# Mutating a minibinder against a Peptidase M15A C-terminal domain-containing protein

Target sequence: MLITPHFTLDEMTVSQLAAREGFDNAPPLEARANLQLLCGALEQVRALFDAPIIISSGYRSERVNRLIGGASDSQHVQGLAADFTVIEVSPRETVRRISKSAVPFDQLILEFDRWVHLSVTRGTPRRQVLTMRKGSGYLAGLQ

Starting binder: MEEIIFEAKSYKEVMEKVLELLKNNKVKYMLMDGPLKLGDEDYYVYEVVTEDGKIFLIYITVDKFFAD

Co-folded model of the target and the binder:
């Protein structure tokens, strides 16, 4: 099932952890509606780079989020965040270009120099750019 | 359902394999999941699903994934 032209519900909600533990990761109606907003932003990312996107995390149920040690107020739990990479574009370059673009985001985070976390909001976006490193935690800006 | 499995030795090798799969297949979607414990190691697993129903799985240990 397509959410938007290039993003399916499956790729935004798949969880091997949930499958292994015997439960699904199906979003409730509000989170499903939020995935529409999120995938709209991801379509703009895809258009910015003209390249496919690998999703590593989209919607997380509260149970999935807890099991992986995610924050209780994670935007992934609301269907408002995705972790991804862009084919042939480094995560660092991905953050750099998105931060200077018209792509909507609330948070844009370079995580562990390996993937990008992008969140959206229905409110006024912060357009907050962060870098997450092992040991130092979250640092302001693209570091 | 046919699953085709590769083990990668570095993050670069993962990305090279993903690119090869994109060039050679009509990809329905692709994702990364993990870490998953398999035997004594933790792995990230890339899953590339094709429109014709093939599933490619690329395994890399967490240590090799983050190695510089």
């Amino acid at each position: 099932m397509l959410i938007t032209p290039h993003f399916t519900l499956d790729e935004m909600t798949v969880s091997q952890l949930a499958a292994r533990e015997g439960f699904d990761n199906a979003p409730p109606l509000e989170a499903r509606a939020n995935l529409q907003l999120l995938c709209g932003a991801l379509e703009q990312v895809r258009a910015l780079f003209d390249a496919p996107i690998i999703i590593s995390s989209g919607y997380r149920s509260e149970r999935v989020n807890r099991l992986i040690g995610g924050a209780s107020d994670s935007q992934h739990v609301q269907g408002l965040a995705a972790d991804f990479t862009v084919i042939e574009v480094s995560p660092r370059e991905t953050v750099r270009r998105i931060s200077k673009s018209a792509v909507p985001f609330d948070q844009l985070i370079l995580e562990f120099d390996r993937w990008v976390h992008l969140s959206v909001t229905r409110g006024t976006p912060r357009r907050q750019v962060l870098t997450m490193r092992k040991g130092s935690g979250y640092l302001a800006g693209l570091q | 359902m046919e699953e085709i499995i590769f083990e990668a030795k570095s993050y670069k090798e993962v990305m090279e394999k993903v690119l090869e799969l994109l060039k050679n297949n009509k990809v329905k979607y692709m994702l990364m999941d993990g870490p998953l414990k398999l035997g004594d190691e933790d792995y990230y697993v890339y899953e590339v699903v094709t429109e014709d129903g093939k599933i490619f799985l690329i395994y890399i240990t967490v240590d090799k994934f983050f190695a510089d």

All structures and binding effects described here come from computation, not from measurement.

## Step 1: Y29L and F66Y

What happens when the starting binder, our first baseline, takes Y29L in strand 2 and F66Y in helix 2?

Result: The pair is predicted to be neutral, so the baseline stays. Leu29 rests against target Glu11, as Tyr29 does. Tyr66 keeps the phenylalanine's contacts with target Arg114 and Trp115, reaches Phe112 and adds a backbone hydrogen bond to Arg114. Both replacements preserve a sizeable nonpolar surface, which may explain the tolerance.

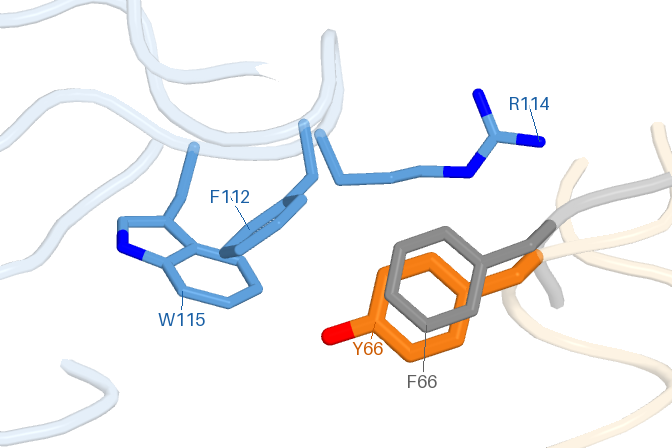
F66Y beside target Phe112, Arg114 and Trp115, with the old side chain gray, the new one orange and target residues blue. Only one of the repeated predictions is pictured each time, with dashes for its possible hydrogen bonds; only those that persist from model to model count as bonds in the text.

## Step 2: M30F and M32F

How does the binder fare with M30F and M32F, both in strand 2?

Result: It ranks about the same, and the baseline is unchanged. Met30 touches target Pro52, Ile54 and Ile87, whereas Phe30 touches only Ile54. Phe32 still meets target Ser56 but loses the backbone hydrogen bond to Ile55. Gains elsewhere, including a salt bridge from binder Asp33 to target Arg20, may offset these losses.

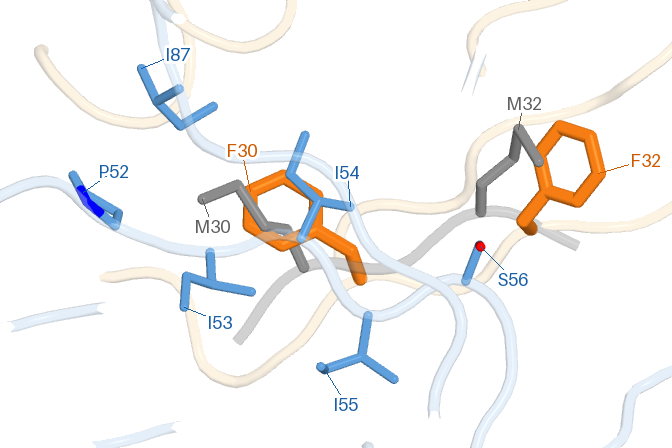
M30F and M32F beside target Pro52 through Ser56 and Ile87.

## Step 3: Y46V and F66D

What follows from Y46V in strand 4 together with F66D?

Result: The variant ranks far worse and is dropped. No reliable binding arrangement emerges. In the baseline, Tyr46 lies against target Ile54, and Phe66 against target Arg114 and Trp115. Removing both rings plausibly strips nonpolar cover from two parts of the interface at once.

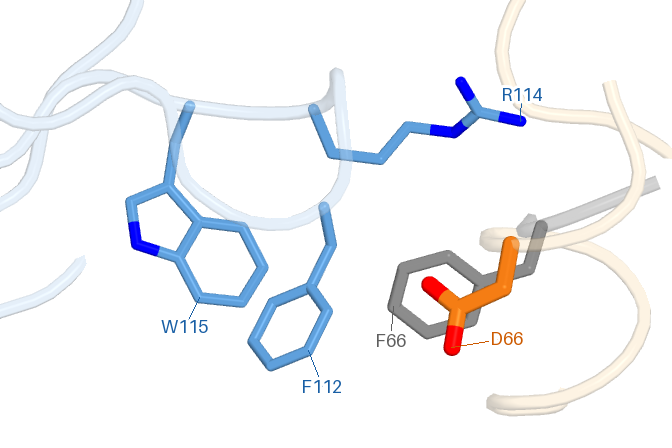
F66D with target Phe112, Arg114 and Trp115.

## Step 4: M30V and E47Q

What is the effect of M30V combined with E47Q in strand 4?

Result: Predicted affinity rises, and this variant becomes the baseline. Val30 keeps target Ile54 but gives up Pro52 and Ile87. Gln47, like the glutamate before it, only grazes target Gln16, while the backbone of binder Lys37 gains a hydrogen bond to target Arg20. Valine suits strands and glutamine removes a negative charge, but neither mutation can be credited separately.

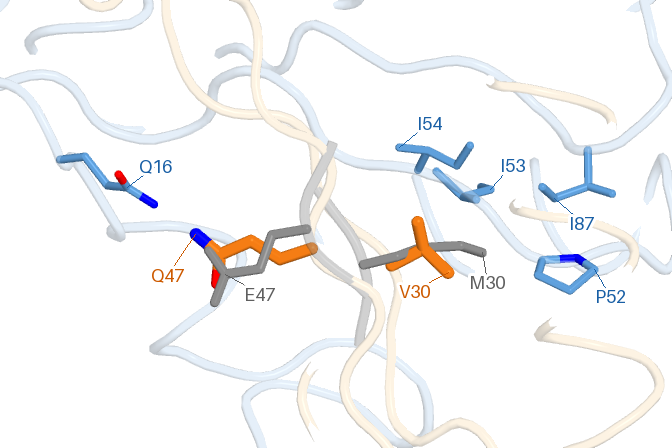
M30V and E47Q with target Gln16, Pro52, Ile54 and Ile87.

## Step 5: V18I and F66W

How does the binder respond to V18I in helix 1 and F66W?

Result: The predicted effect is strongly negative, so the baseline stands. Before mutation, Val18 lightly brushes target Ile54 and Ile87, and Phe66 sits by target Arg114 and Trp115. The variant cannot be placed with confidence. Both side chains grow, so crowding is a possible cause.

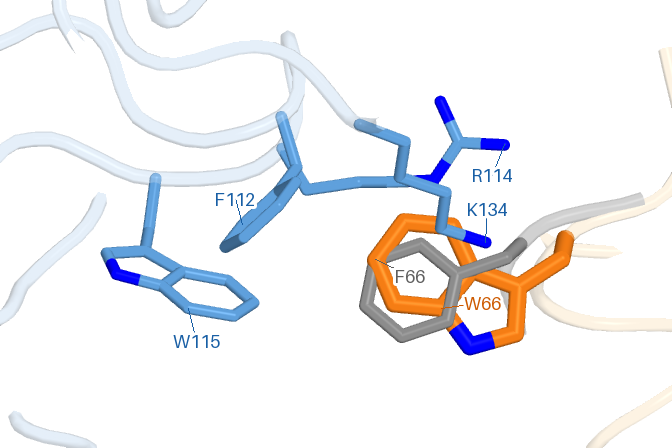
F66W among target Phe112, Arg114, Trp115 and Lys134.

## Step 6: Y29H and A67S

What do Y29H and A67S, in the binder's C-terminal loop, do together?

Result: They are predicted to be deleterious and are not kept. Tyr29 leans on target Thr8 and Glu11, but the smaller, more polar His29 makes no lasting contact. Ser67 retains the alanine's backbone hydrogen bond to target Arg114, making position 29 the likelier source of the loss.

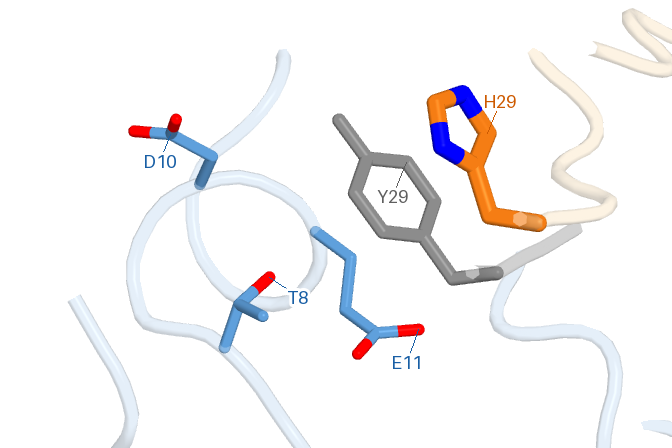
Y29H near target Thr8, Asp10 and Glu11.

## Step 7: E7S and V30M

What comes of E7S in strand 1 and V30M, which restores the original methionine?

Result: Predicted affinity holds roughly level, and the baseline keeps Glu7 and Val30. Position 7 has no persistent target contact with either residue. Met30 regains target Pro52 and Ile87 alongside Ile54, without an evident benefit. This cautions against attributing the gain in step 4 to valine alone.

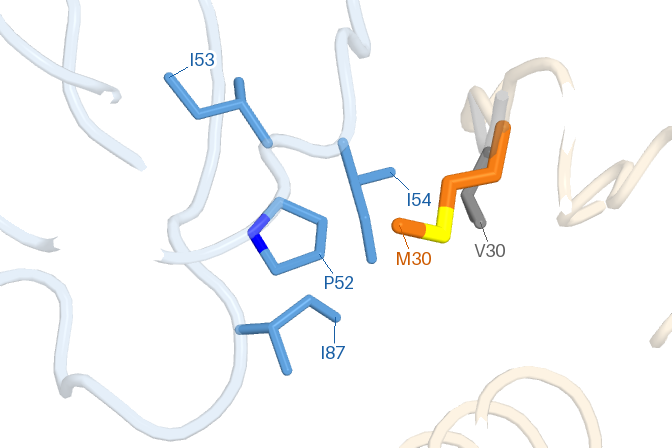
V30M beside target Pro52, Ile53, Ile54 and Ile87.

## Step 8: Y29S and F65M

Where does the binder rank with Y29S and, in helix 2, F65M?

Result: It ranks worse, and both mutations are discarded. Ser29 loses the tyrosine's contacts with target Thr8 and Glu11. Met65 keeps the packing and backbone hydrogen bond with target Arg114, but not the phenylalanine's contact with Trp115. Binder Lys37 and Tyr46 also let go of target Arg20 and Ile54, respectively. Losing either ring could contribute.

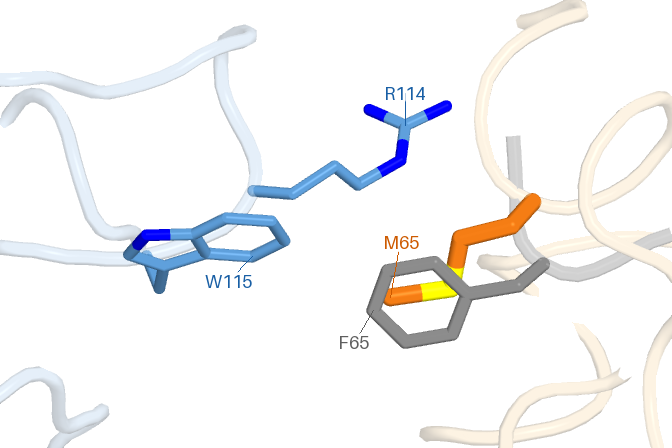
F65M next to target Arg114 and Trp115.

## Step 9: L31G and Y46M

What happens with L31G in strand 2 plus Y46M?

Result: Predicted affinity falls, leaving the baseline in place. Leu31 packs against target Glu11 and Val14, while Gly31 merely skims Ile55. Met46 has only a faint contact with target Ile54, where Tyr46 sits snugly. Both mutations thin the packing, and glycine may also make the strand less stable.

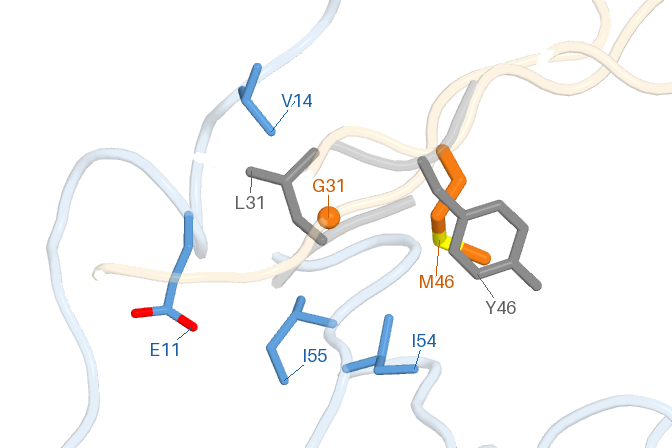
L31G and Y46M with target Glu11, Val14, Ile54 and Ile55.

## Step 10: L31V and D33E

How do L31V and D33E, both in strand 2, affect the design?

Result: The pair is predicted to be beneficial and is carried into the new baseline. Val31 keeps target Glu11 and Val14 and adds Ile55. Glu33, like Asp33, lies against target Ser15 and Gln16 and hydrogen-bonds to the Gln16 backbone. The extra nonpolar contact and valine's preference for strands offer an explanation, although the longer glutamate may also help.

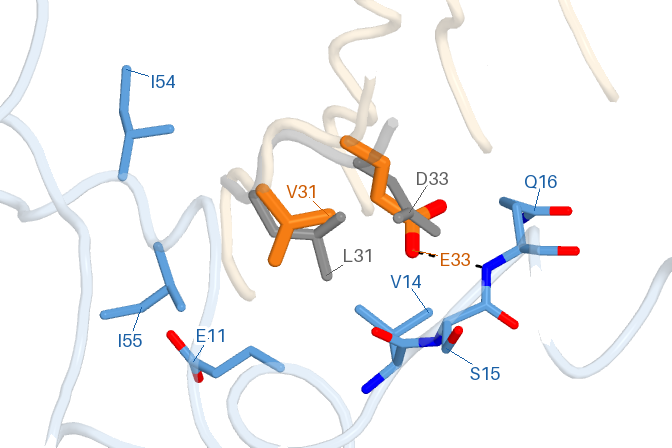
L31V and D33E with target Glu11, Val14, Ser15, Gln16 and Ile55.

## Step 11: M15W and F66D

What is the outcome of pairing M15W in helix 1 with F66D?

Result: Predicted affinity falls sharply, and the baseline is retained. Trp15 packs against target Ile54 and Ile87, where Met15 hardly reaches Ile54. However, Asp66 trades the phenylalanine's contacts with target Phe112, Arg114 and Trp115 for glancing ones with Arg114 and Lys134. Binder Phe65 also loses Trp115. A negative charge near these basic residues seems a poor substitute for the ring.

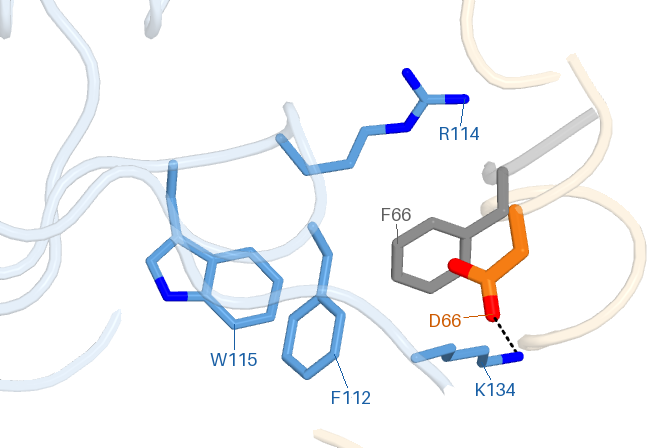
F66D among target Phe112, Arg114, Trp115 and Lys134.

## Step 12: E3R and Y11V

What results from E3R in strand 1 and Y11V in helix 1?

Result: The variant ranks better and takes over as the baseline. Position 3 has no stable target contact before or after, and Val11 gives up the tyrosine's contact with target Arg114. The backbones of binder Phe66 and Ala67 gain hydrogen bonds to Arg114, while Phe66 loses target Phe112 and Trp115, and binder Leu22 loses target Ile87. The smaller valine may let the binder's tail settle around Arg114, but these mixed changes do not clearly explain the gain.

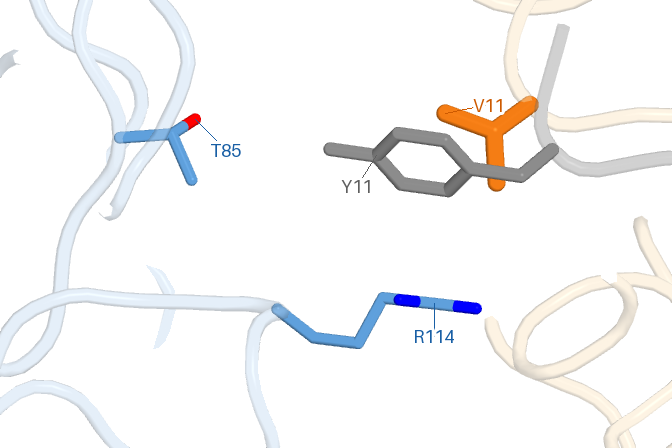
Y11V near target Thr85 and Arg114.

## Step 13: Y29Q and F66K

How does the design do with Y29Q and F66K?

Result: It ranks far worse, so neither mutation is adopted. In the baseline, Tyr29 contacts target Asp10 and Glu11, and Phe66 contacts target Arg114. The variant has no dependable modelled position on the target. Two rings give way to flexible polar chains, and Lys66 may also repel Arg114.

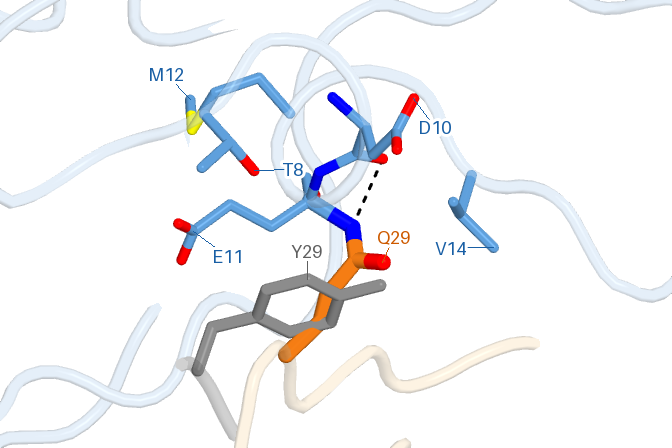
Y29Q near target Thr8, Asp10, Glu11, Met12 and Val14.

## Step 14: L22H and M32Y

What do L22H in helix 1 and M32Y bring?

Result: The pair is predicted to be strongly deleterious, and the baseline remains. Leu22 only brushes target Pro52 and Ile87, while Met32 touches target Ser56 and pairs its backbone with Ile55. How the variant would bind is uncertain. Since Phe32 is tolerated in step 2, ring size alone is an unconvincing explanation; the tyrosine hydroxyl or a polar histidine disturbing the binder's fold could matter.

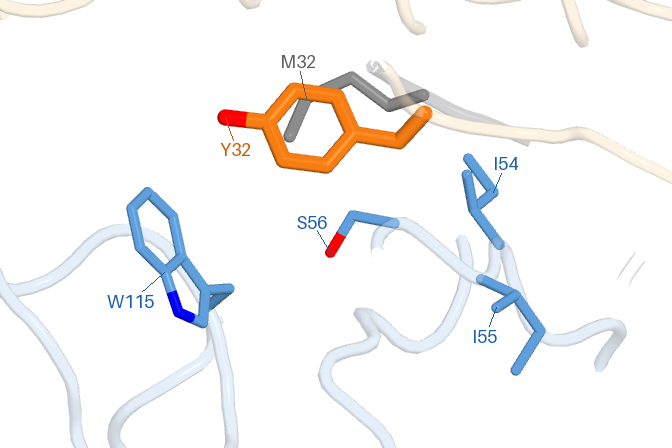
M32Y, with the variant overlaid on the earlier design's pose, beside target Ile54, Ile55, Ser56 and Trp115.

## Step 15: L38F and Y44I

What is the effect of L38F in strand 3 with Y44I in strand 4?

Result: The predicted effect is negative, and the pair is set aside. Phe38 packs against target Arg20, which Leu38 scarcely reaches, while Ile44 loses the tyrosine's light touch on target Trp115. Binder Met32 and Phe66 gain target Ile54 and Trp115, respectively, and binder Glu33 loses target Val14. These shifts do not account for the decline.

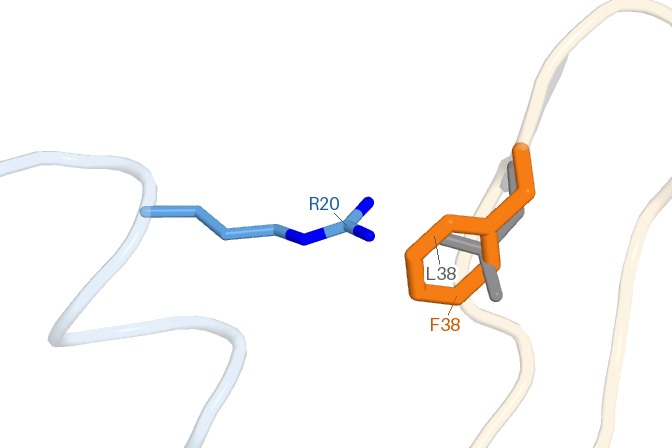
L38F next to target Arg20.

## Step 16: F66A and A67H

What happens when the binder takes F66A and A67H side by side?

Result: Predicted affinity drops steeply, and the baseline is kept. Phe66 packs against target Arg114, and the backbones of both original residues hydrogen-bond to it. Neither Ala66 nor His67 holds a target contact, suggesting that side chains here help position the backbone.

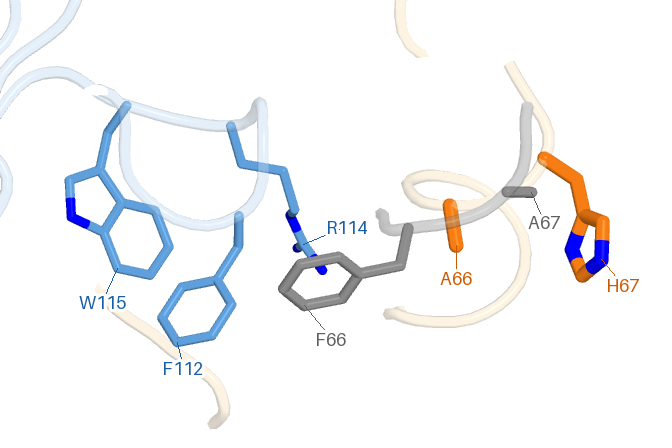
F66A and A67H with target Phe112, Arg114 and Trp115.

## The resulting design

The best design is the baseline from step 12, carrying E3R, Y11V, M30V, L31V, D33E and E47Q. It ranks far better than the starting binder, and its interface is predicted with confidence.

Final binder: MERIIFEAKSVKEVMEKVLELLKNNKVKYVVMEGPLKLGDEDYYVYQVVTEDGKIFLIYITVDKFFAD

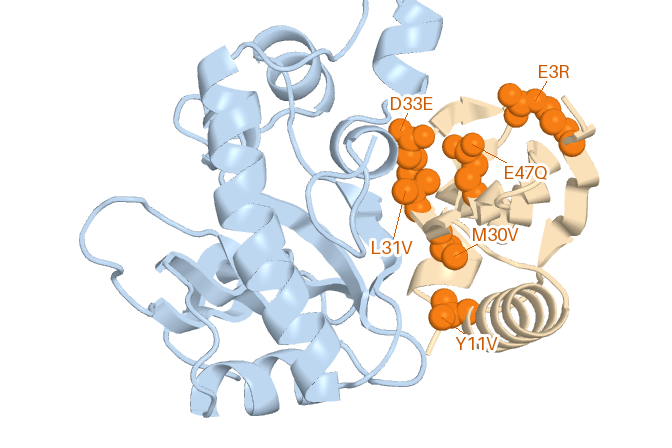
The whole final complex, with the target pale blue, the binder pale orange and side chains that differ from the start as orange spheres.

## What this target wants from a binder

The predictions favor a binder strand paired with the target's, through backbone hydrogen bonds from binder Val30 and Met32 to target Ile55. Position 30 suits a nonpolar residue against target Ile54, which binder Tyr46 also covers. Position 31 suits valine against target Glu11, Val14 and Ile55. Position 29 appears to need a large hydrophobic surface, tyrosine or leucine, beside target Glu11. Nearby, binder Glu33 hydrogen-bonds to target Gln16, and binder Leu36 and Lys37 engage target Arg20.

The other anchor is target Arg114, which hydrogen-bonds to the backbones of binder residues 65 to 67 and forms a salt bridge with binder Asp68. The predictions favor phenylalanine at 65, against target Trp115, and phenylalanine or tyrosine at 66.

They disfavor aspartate, lysine, alanine or tryptophan at 66, histidine, serine or glutamine at 29, glycine at 31 and loss of the ring at 46. Each of these comes paired with another mutation, so the individual preferences remain inferences.